Designing a Minibinder against a DUF4829 Protein

The target was a DUF4829 domain-containing protein from Paenibacillus albidus, possibly a single domain of it. Its binding site spanned a helix face, the neighboring strands and a short loop.

Target sequence: MDVRRQAGYVILLLVMLTGCDSALPEQTATSDRPPVQEETVSQQEEAVRSALRETLNLSFRIFDAMEQKDYDYLQSVASTGVTINKDQNIISHRYGDQIIEVNFLKDLHLGNLEYRFYDLDETGTKMELGFAVLRESASEVYLKFVQGAEGWLLAGMITN

Starting binder, 63 residues: QRRRRRFRSRDRHYLSSSSFRIYLRFFKIMLEASRENGDSEEATEALQEAATERILEVYFGDQ

Structure prediction before any mutation:
Amino acid sequence: MDVRRQAGYVILLLVMLTGCDSALPEQTATSDRPPVQEETVSQQEEAVRSALRETLNLSFRIFDAMEQKDYDYLQSVASTGVTINKDQNIISHRYGDQIIEVNFLKDLHLGNLEYRFYDLDETGTKMELGFAVLRESASEVYLKFVQGAEGWLLAGMITN
Amino acid sequence: QRRRRRFRSRDRHYLSSSSFRIYLRFFKIMLEASRENGDSEEATEALQEAATERILEVYFGDQ
């Protein structure tokens, strides 16, 4: 057991080291210009980065909680308009006049999900993350988030 | 003839993907190993956060 644990940590470190190659931000390429513009772009980039970091971390925890049937966690990160039905494994939210209901246990595992895109609205308070479901036919899962007073909250789930 | 939407998918920022998928598989393997070893919730969360940081690095560079 110690060898497996050590091998797991070594693999993690190697993956992080080999994946940490970086390129400098584009802002340094405009050094002949007044630096004020560089700071403004960096602030906008940091806002997007922060929102994406928080919602990606939430999404991984949410999918894990769905797989583990941790309904208390799911409810704790859900915004006011979201309900979790543990008897049917349905997450639902309001979309206009309609209620959208999704069974979140149908073939959704961390091992078959692949992150594809983010879509942050112009106010920076609504995020949508898109995931592909890796199986025979193409399928997609979207998680919707809203920024609340204490952080980002799950606002809905849509499947195709 | 269908009309194109000018603004529909232009706000979506897709992850350029093929070599990056290899790294995400390693994070999944490490999450499974961490749980088999009985690692703390904090250690398991660190693995998930590492996957997030890798995605951010692809979008923004040296992050």

The binder began with an extended segment paired against a target strand, followed by two helices. All structures and outcomes here were computed, and no affinity was measured. Each step mutated the current lead, the best design so far, and was compared with it.

Step 1 made Y59D in the binder's second helix. The tyrosine had packed against target L52, Y115 and Y118 and hydrogen-bonded to Y115. As I read the prediction, this was a loss for binding. Aspartate kept the hydrogen bond but lost the packing, and the binder shifted. A short, charged side chain was probably a poor substitute for a ring on this hydrophobic patch.

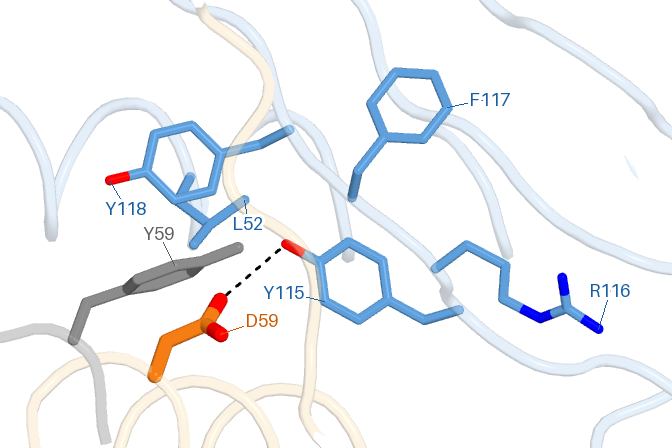
Y59D near target L52, Y115 and Y118, with the old side chain gray, the new one orange and target residues blue. These views use one predicted model apiece and draw its polar contacts as dashes; the discussion ignores those that don't recur across predictions.

Step 2 combined D39Q, T52K and R54Y. Binder D39, in a loop, had grazed target R5. In the second helix, T52 had rested on target R53, L56 and N57, hydrogen-bonding to N57, while R54 had no steady contact. Per the model, the combination probably lowered affinity sharply. No reliable pose emerged. A long, positive lysine in threonine's place beside target R53 was a plausible cause, though it was not tested alone.

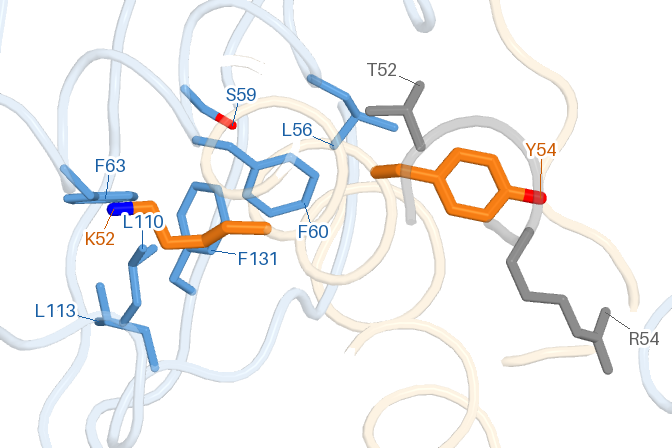
T52K and R54Y overlaid on the earlier pose, near target L56, F60, F63 and L110.

Step 3 made L31D in the first helix, where leucine had only brushed target L110. With this mutation, the predicted interaction was reinforced. Aspartate hydrogen-bonded to target H109 and packed against H109 and L110. The binder shifted, its Q48 gaining a hydrogen bond to target D64 as its R35 lost a salt bridge there. The target loop apparently offered a polar partner that leucine could not use. This variant became the current lead.

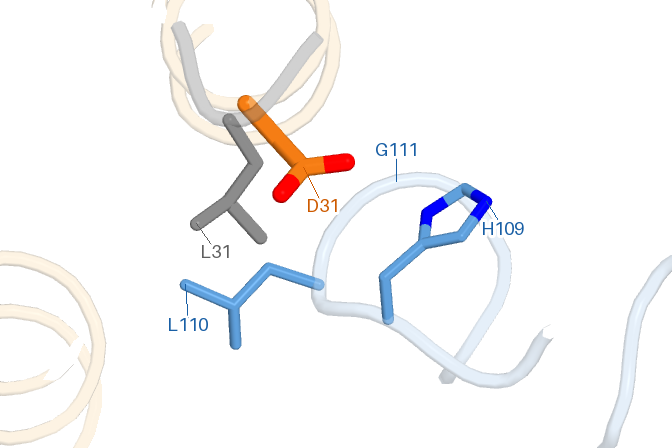
L31D beside target H109, L110 and G111, with the old binder overlaid on the new pose.

Step 4 paired F20R with Q48I. In the first helix, F20 had lain against target E114 and Y115. In the second, Q48 had packed on target F60 and L110 and hydrogen-bonded to D64. The model expected binding to hold. In a shifted pose, arginine formed a salt bridge with target E114 but approached the like-charged R116, while isoleucine traded the hydrogen bond for packing along target N57, F60 and R61. Gains and losses may have canceled, and neither mutation was kept.

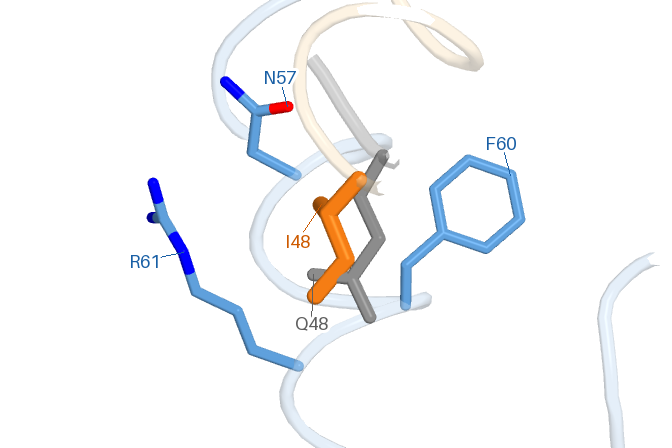
Q48I near target N57, F60 and R61, with the old binder overlaid on the new pose.

Step 5 introduced S34V, E45A and E49R. Binder S34, in the first helix, and E45, in the second, had no steady target contact, while nearby E49 had formed a salt bridge with target R61. By my reading, the set was a predicted gain for binding. Valine and alanine made no steady contact either, and arginine gave up the salt bridge and merely grazed target N57. The contacts did not explain the gain, and no single mutation could be credited. All three entered the current lead.

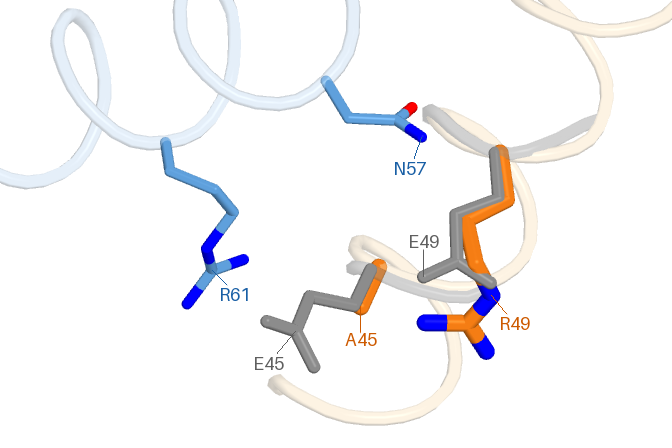
E49R and E45A with target N57 and R61.

Step 6 made D11K in the binder's extended segment, where aspartate had lightly touched target Y118 and D119. According to the model, this probably did not alter affinity. Lysine touched the same residues just as lightly, suggesting that the position was too peripheral for its charge to matter. The lead stayed as it was.

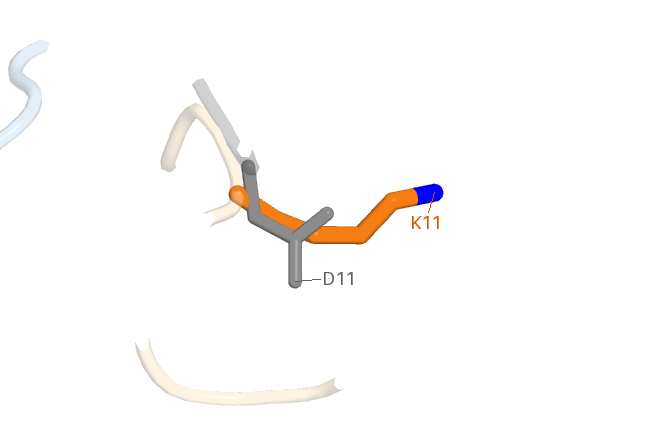
D11K, with the old binder overlaid on the new pose and no target residue close enough to draw.

Step 7 made R6Q near the binder's N-terminus, where arginine had no steady partner on the target. The computed interaction was undisturbed. Glutamine found no partner either, so this position probably lay outside the working interface. The mutation was not kept.

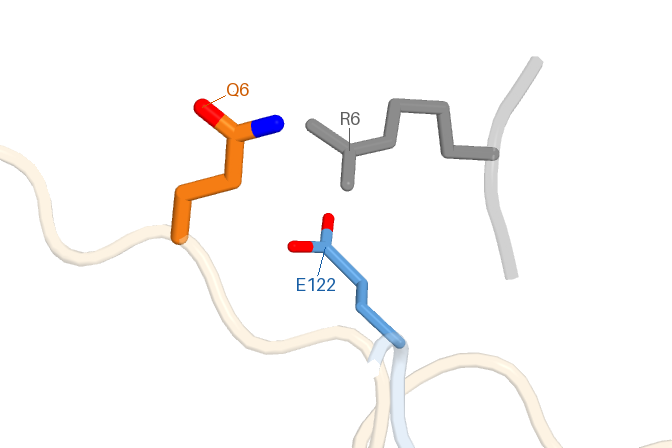
R6Q and target E122, with the old binder overlaid on the new pose.

Step 8 combined R12N, K28R and E41D. Binder R12, in the extended segment, had packed against target F117, and K28, in the first helix, against G111. E41, in the second helix, had skimmed target Q68. For this set, the model expected binding to fall. The pose moved, N12 and D41 had no steady contact, and R28 only grazed target G111. Losing arginine's long reach across the F117 ring may have mattered, but the effects could not be separated.

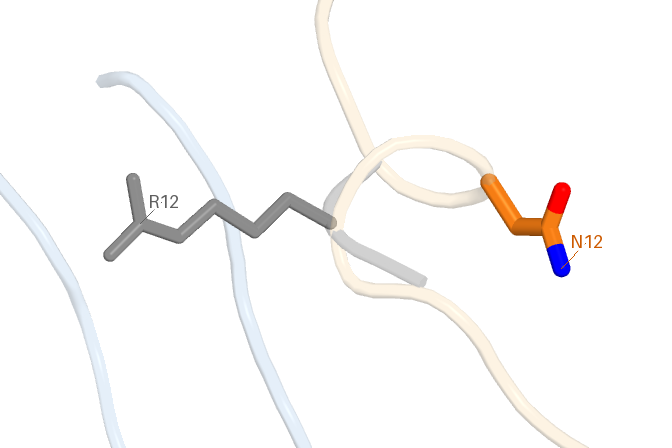
R12N, with the old binder overlaid on the new pose and no target residue near enough to show.

Step 9 made H13I in the extended segment. Histidine had packed against target Y118 and shared a backbone hydrogen bond with it. I would call this a non-event for predicted binding. Isoleucine preserved both interactions, probably because backbone pairing does not require a particular side chain and isoleucine suits extended conformations. The lead was unchanged.

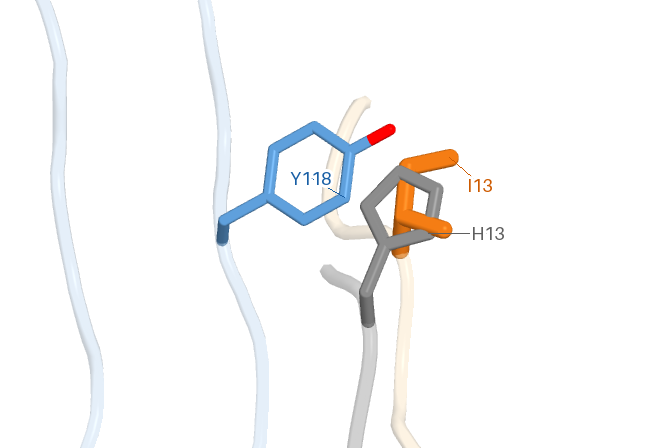
H13I beside target Y118.

Step 10 paired R8I with Q48M. Binder R8, near the N-terminus, had brushed target D119 and L120, while Q48 still packed on target F60 and L110 and hydrogen-bonded to D64. Per the model, the pair probably reduced affinity. Isoleucine had no steady contact, methionine kept only target F60, and binder D31 lost its packing and hydrogen bond at target G111. A looser hold on the target loop may have been the cost, though neither mutation was isolated.

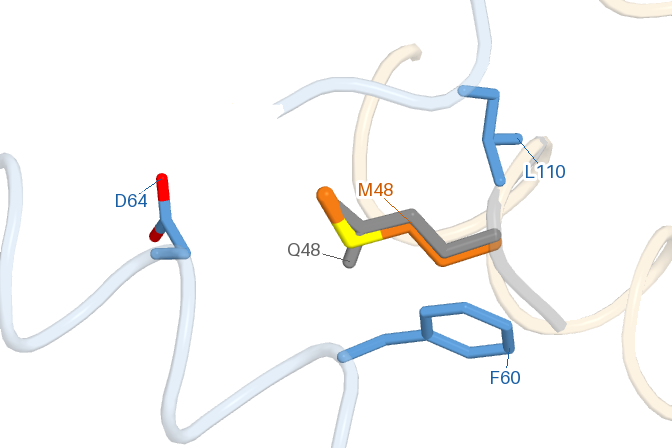
Q48M near target F60, D64 and L110, with the old binder overlaid on the new pose.

Step 11 made E41S and Q48W, both in the second helix. E41 had just reached target Q68, and Q48 had spanned target F60, D64 and L110. With these mutations, the modelled interaction was undermined. Serine made no steady contact. Tryptophan packed broadly against target F60, H109, L110 and L113, but the binder shifted, its D31 losing packing on target G111 and its L47 on L110. The bulky ring may have gained its contacts by displacing its neighbors.

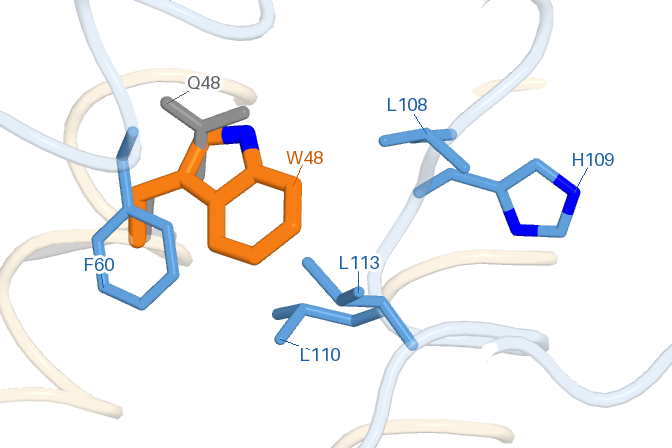
Q48W among target F60, H109, L110 and L113, with the old binder overlaid on the new pose.

Step 12 made F27S in the first helix, where phenylalanine had only glanced off target L110. The model expected binding to weaken. Serine grazed target L110 and G111, but the pose changed. Binder Y23 and R25 picked up strand contacts, while K28 and D31 lost packing on the target loop. Despite its light contact, the ring may have helped hold the helix in position.

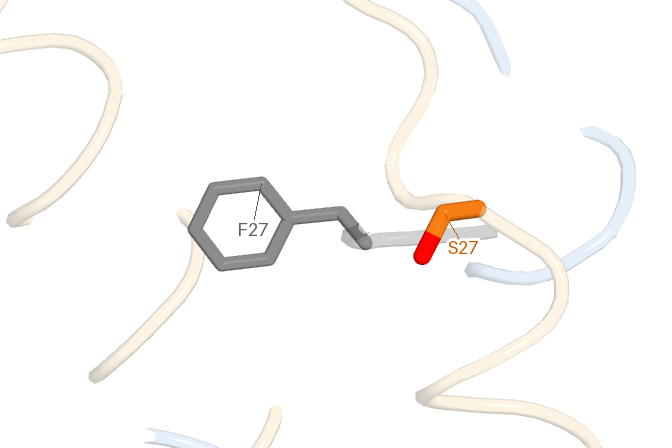
F27S, with the old binder overlaid on the new pose and no target residue within drawing range.

Step 13 combined R10N, K28E and F60K. In the extended segment, binder R10 had brushed target D119. K28 had rested on target G111, and the binder's F60, late in the second helix, had packed against target E45, V48 and R49. I read this as a large loss for predicted binding. The model could not place the binder with confidence. Replacing a ring with a positive charge beside target V48 and R49 was a plausible cause, as was the charge reversal at binder position 28.

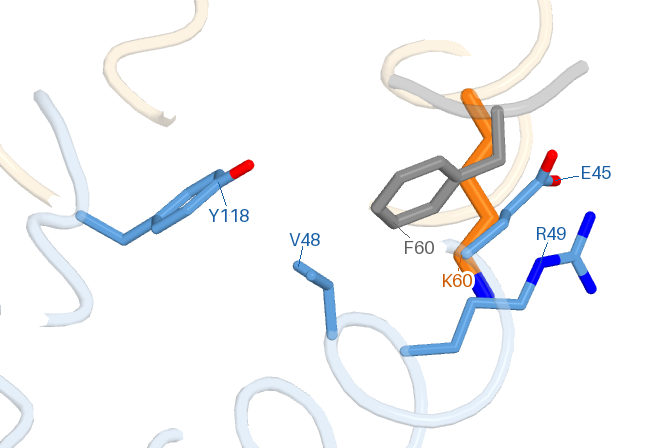
F60K overlaid on the earlier pose, near target E45, V48, R49 and Y118.

Step 14 paired R8K with Q48I. Binder R8 had lightly touched target D119 and L120, and Q48 had contacted target F60, D64 and L110. According to the model, the pair probably lowered affinity. Lysine grazed target E122, isoleucine again lay along target N57, F60 and R61, and the shifted binder lost the packing of its R35 on target H109. Q48I had been part of a neutral pair in step 4, so its effect may have depended on the other mutations present.

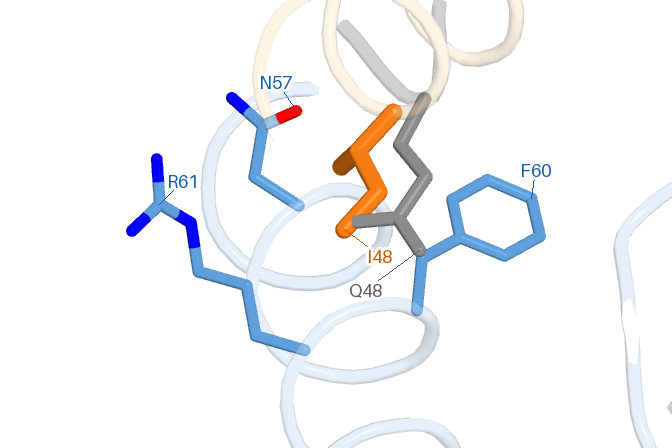
Q48I beside target N57, F60 and R61, with the old binder overlaid on the new pose.

Step 15 made F20R and Y23L in the first helix. Neither old ring had a steady target contact in the current lead. With this pair, the predicted interaction was reinforced. Arginine packed against target E114 and R116, despite sharing the latter's charge, while leucine made no steady contact. As the pose shifted, binder R12 gained packing on target D119 and a salt bridge with E128, F27 settled onto target L110, and Q48 lost its hydrogen bond to target D64. The gain may have come from this reseating. F20R had brought no net gain alongside Q48I, so neither mutation could take sole credit. Both joined the current lead.

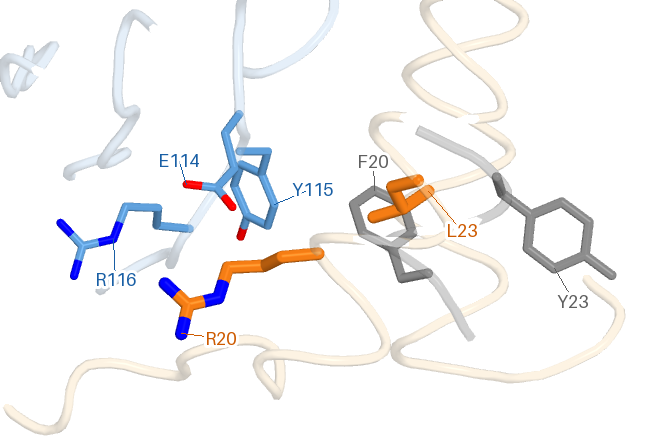
F20R and Y23L near target E114, Y115 and R116, with the old binder overlaid on the new pose.

Step 16 paired L24F with Y59S. Binder L24, in the first helix, had skimmed target L110, G111, L113 and L134. Y59 still packed on target L52, Y115 and Y118 and hydrogen-bonded to Y115. The model expected binding to fall. Phenylalanine made no steady contact, serine only grazed target Y115, and binder L56 lost its packing on target R49. As in step 1, removing the tyrosine probably left a hydrophobic patch uncovered, although L24F could have contributed.

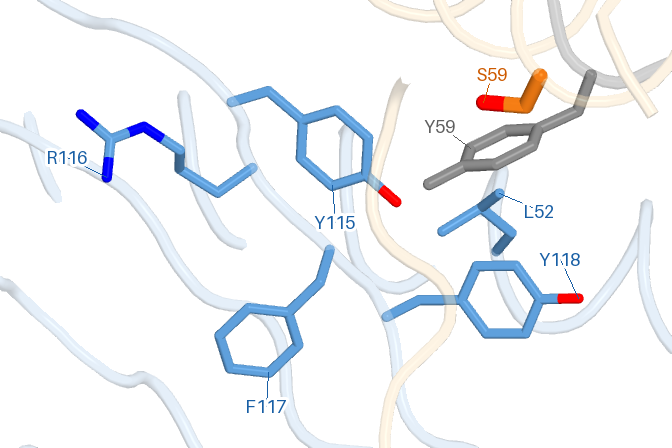
Y59S near target L52, Y115 and Y118.

The best design was therefore the lead from step 15, carrying F20R, Y23L, L31D, S34V, E45A and E49R. Its interface was confidently modelled, and its predicted binding was far better than that of the starting design.

Final sequence: QRRRRRFRSRDRHYLSSSSRRILLRFFKIMDEAVRENGDSEEATAALQRAATERILEVYFGDQ

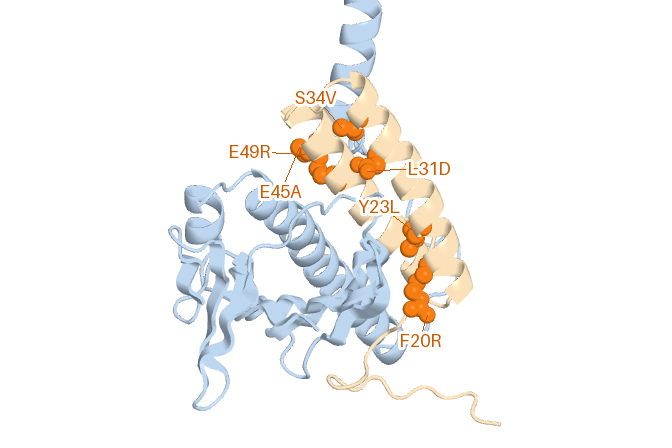
The final complex, with the target pale blue, the binder pale orange and side chains that differ from the start shown as orange spheres.

Against the target's helix and adjoining tyrosines, the predictions favored a largely hydrophobic binder face. Y59 covered target L52, Y115 and Y118, while binder I55, L56 and F60 extended the packing and the small, polar T52 hydrogen-bonded to target N57. Small polar replacements at 59 were disfavored, and lysine at 52 or 60 appeared only in combinations with no reliable pose.

At the target's H109 to G111 loop, the predictions favored a hydrogen-bonding aspartate at binder position 31 and a ring at 27, with lysine retained at 28. Nearby, no variant replacing binder Q48 with a hydrophobic residue improved on the lead. Along the target's strands, the favored design paired backbones through binder positions 13 and 15, with histidine or isoleucine acceptable at 13, and placed arginines at 12 and 20 near target E128 and E114. Binder positions 6 and 11 tolerated the changes tried. Above all, the predictions favored keeping the aromatic cover at 59 and avoiding changes that pulled the first helix off the target loop, even when they added contacts elsewhere.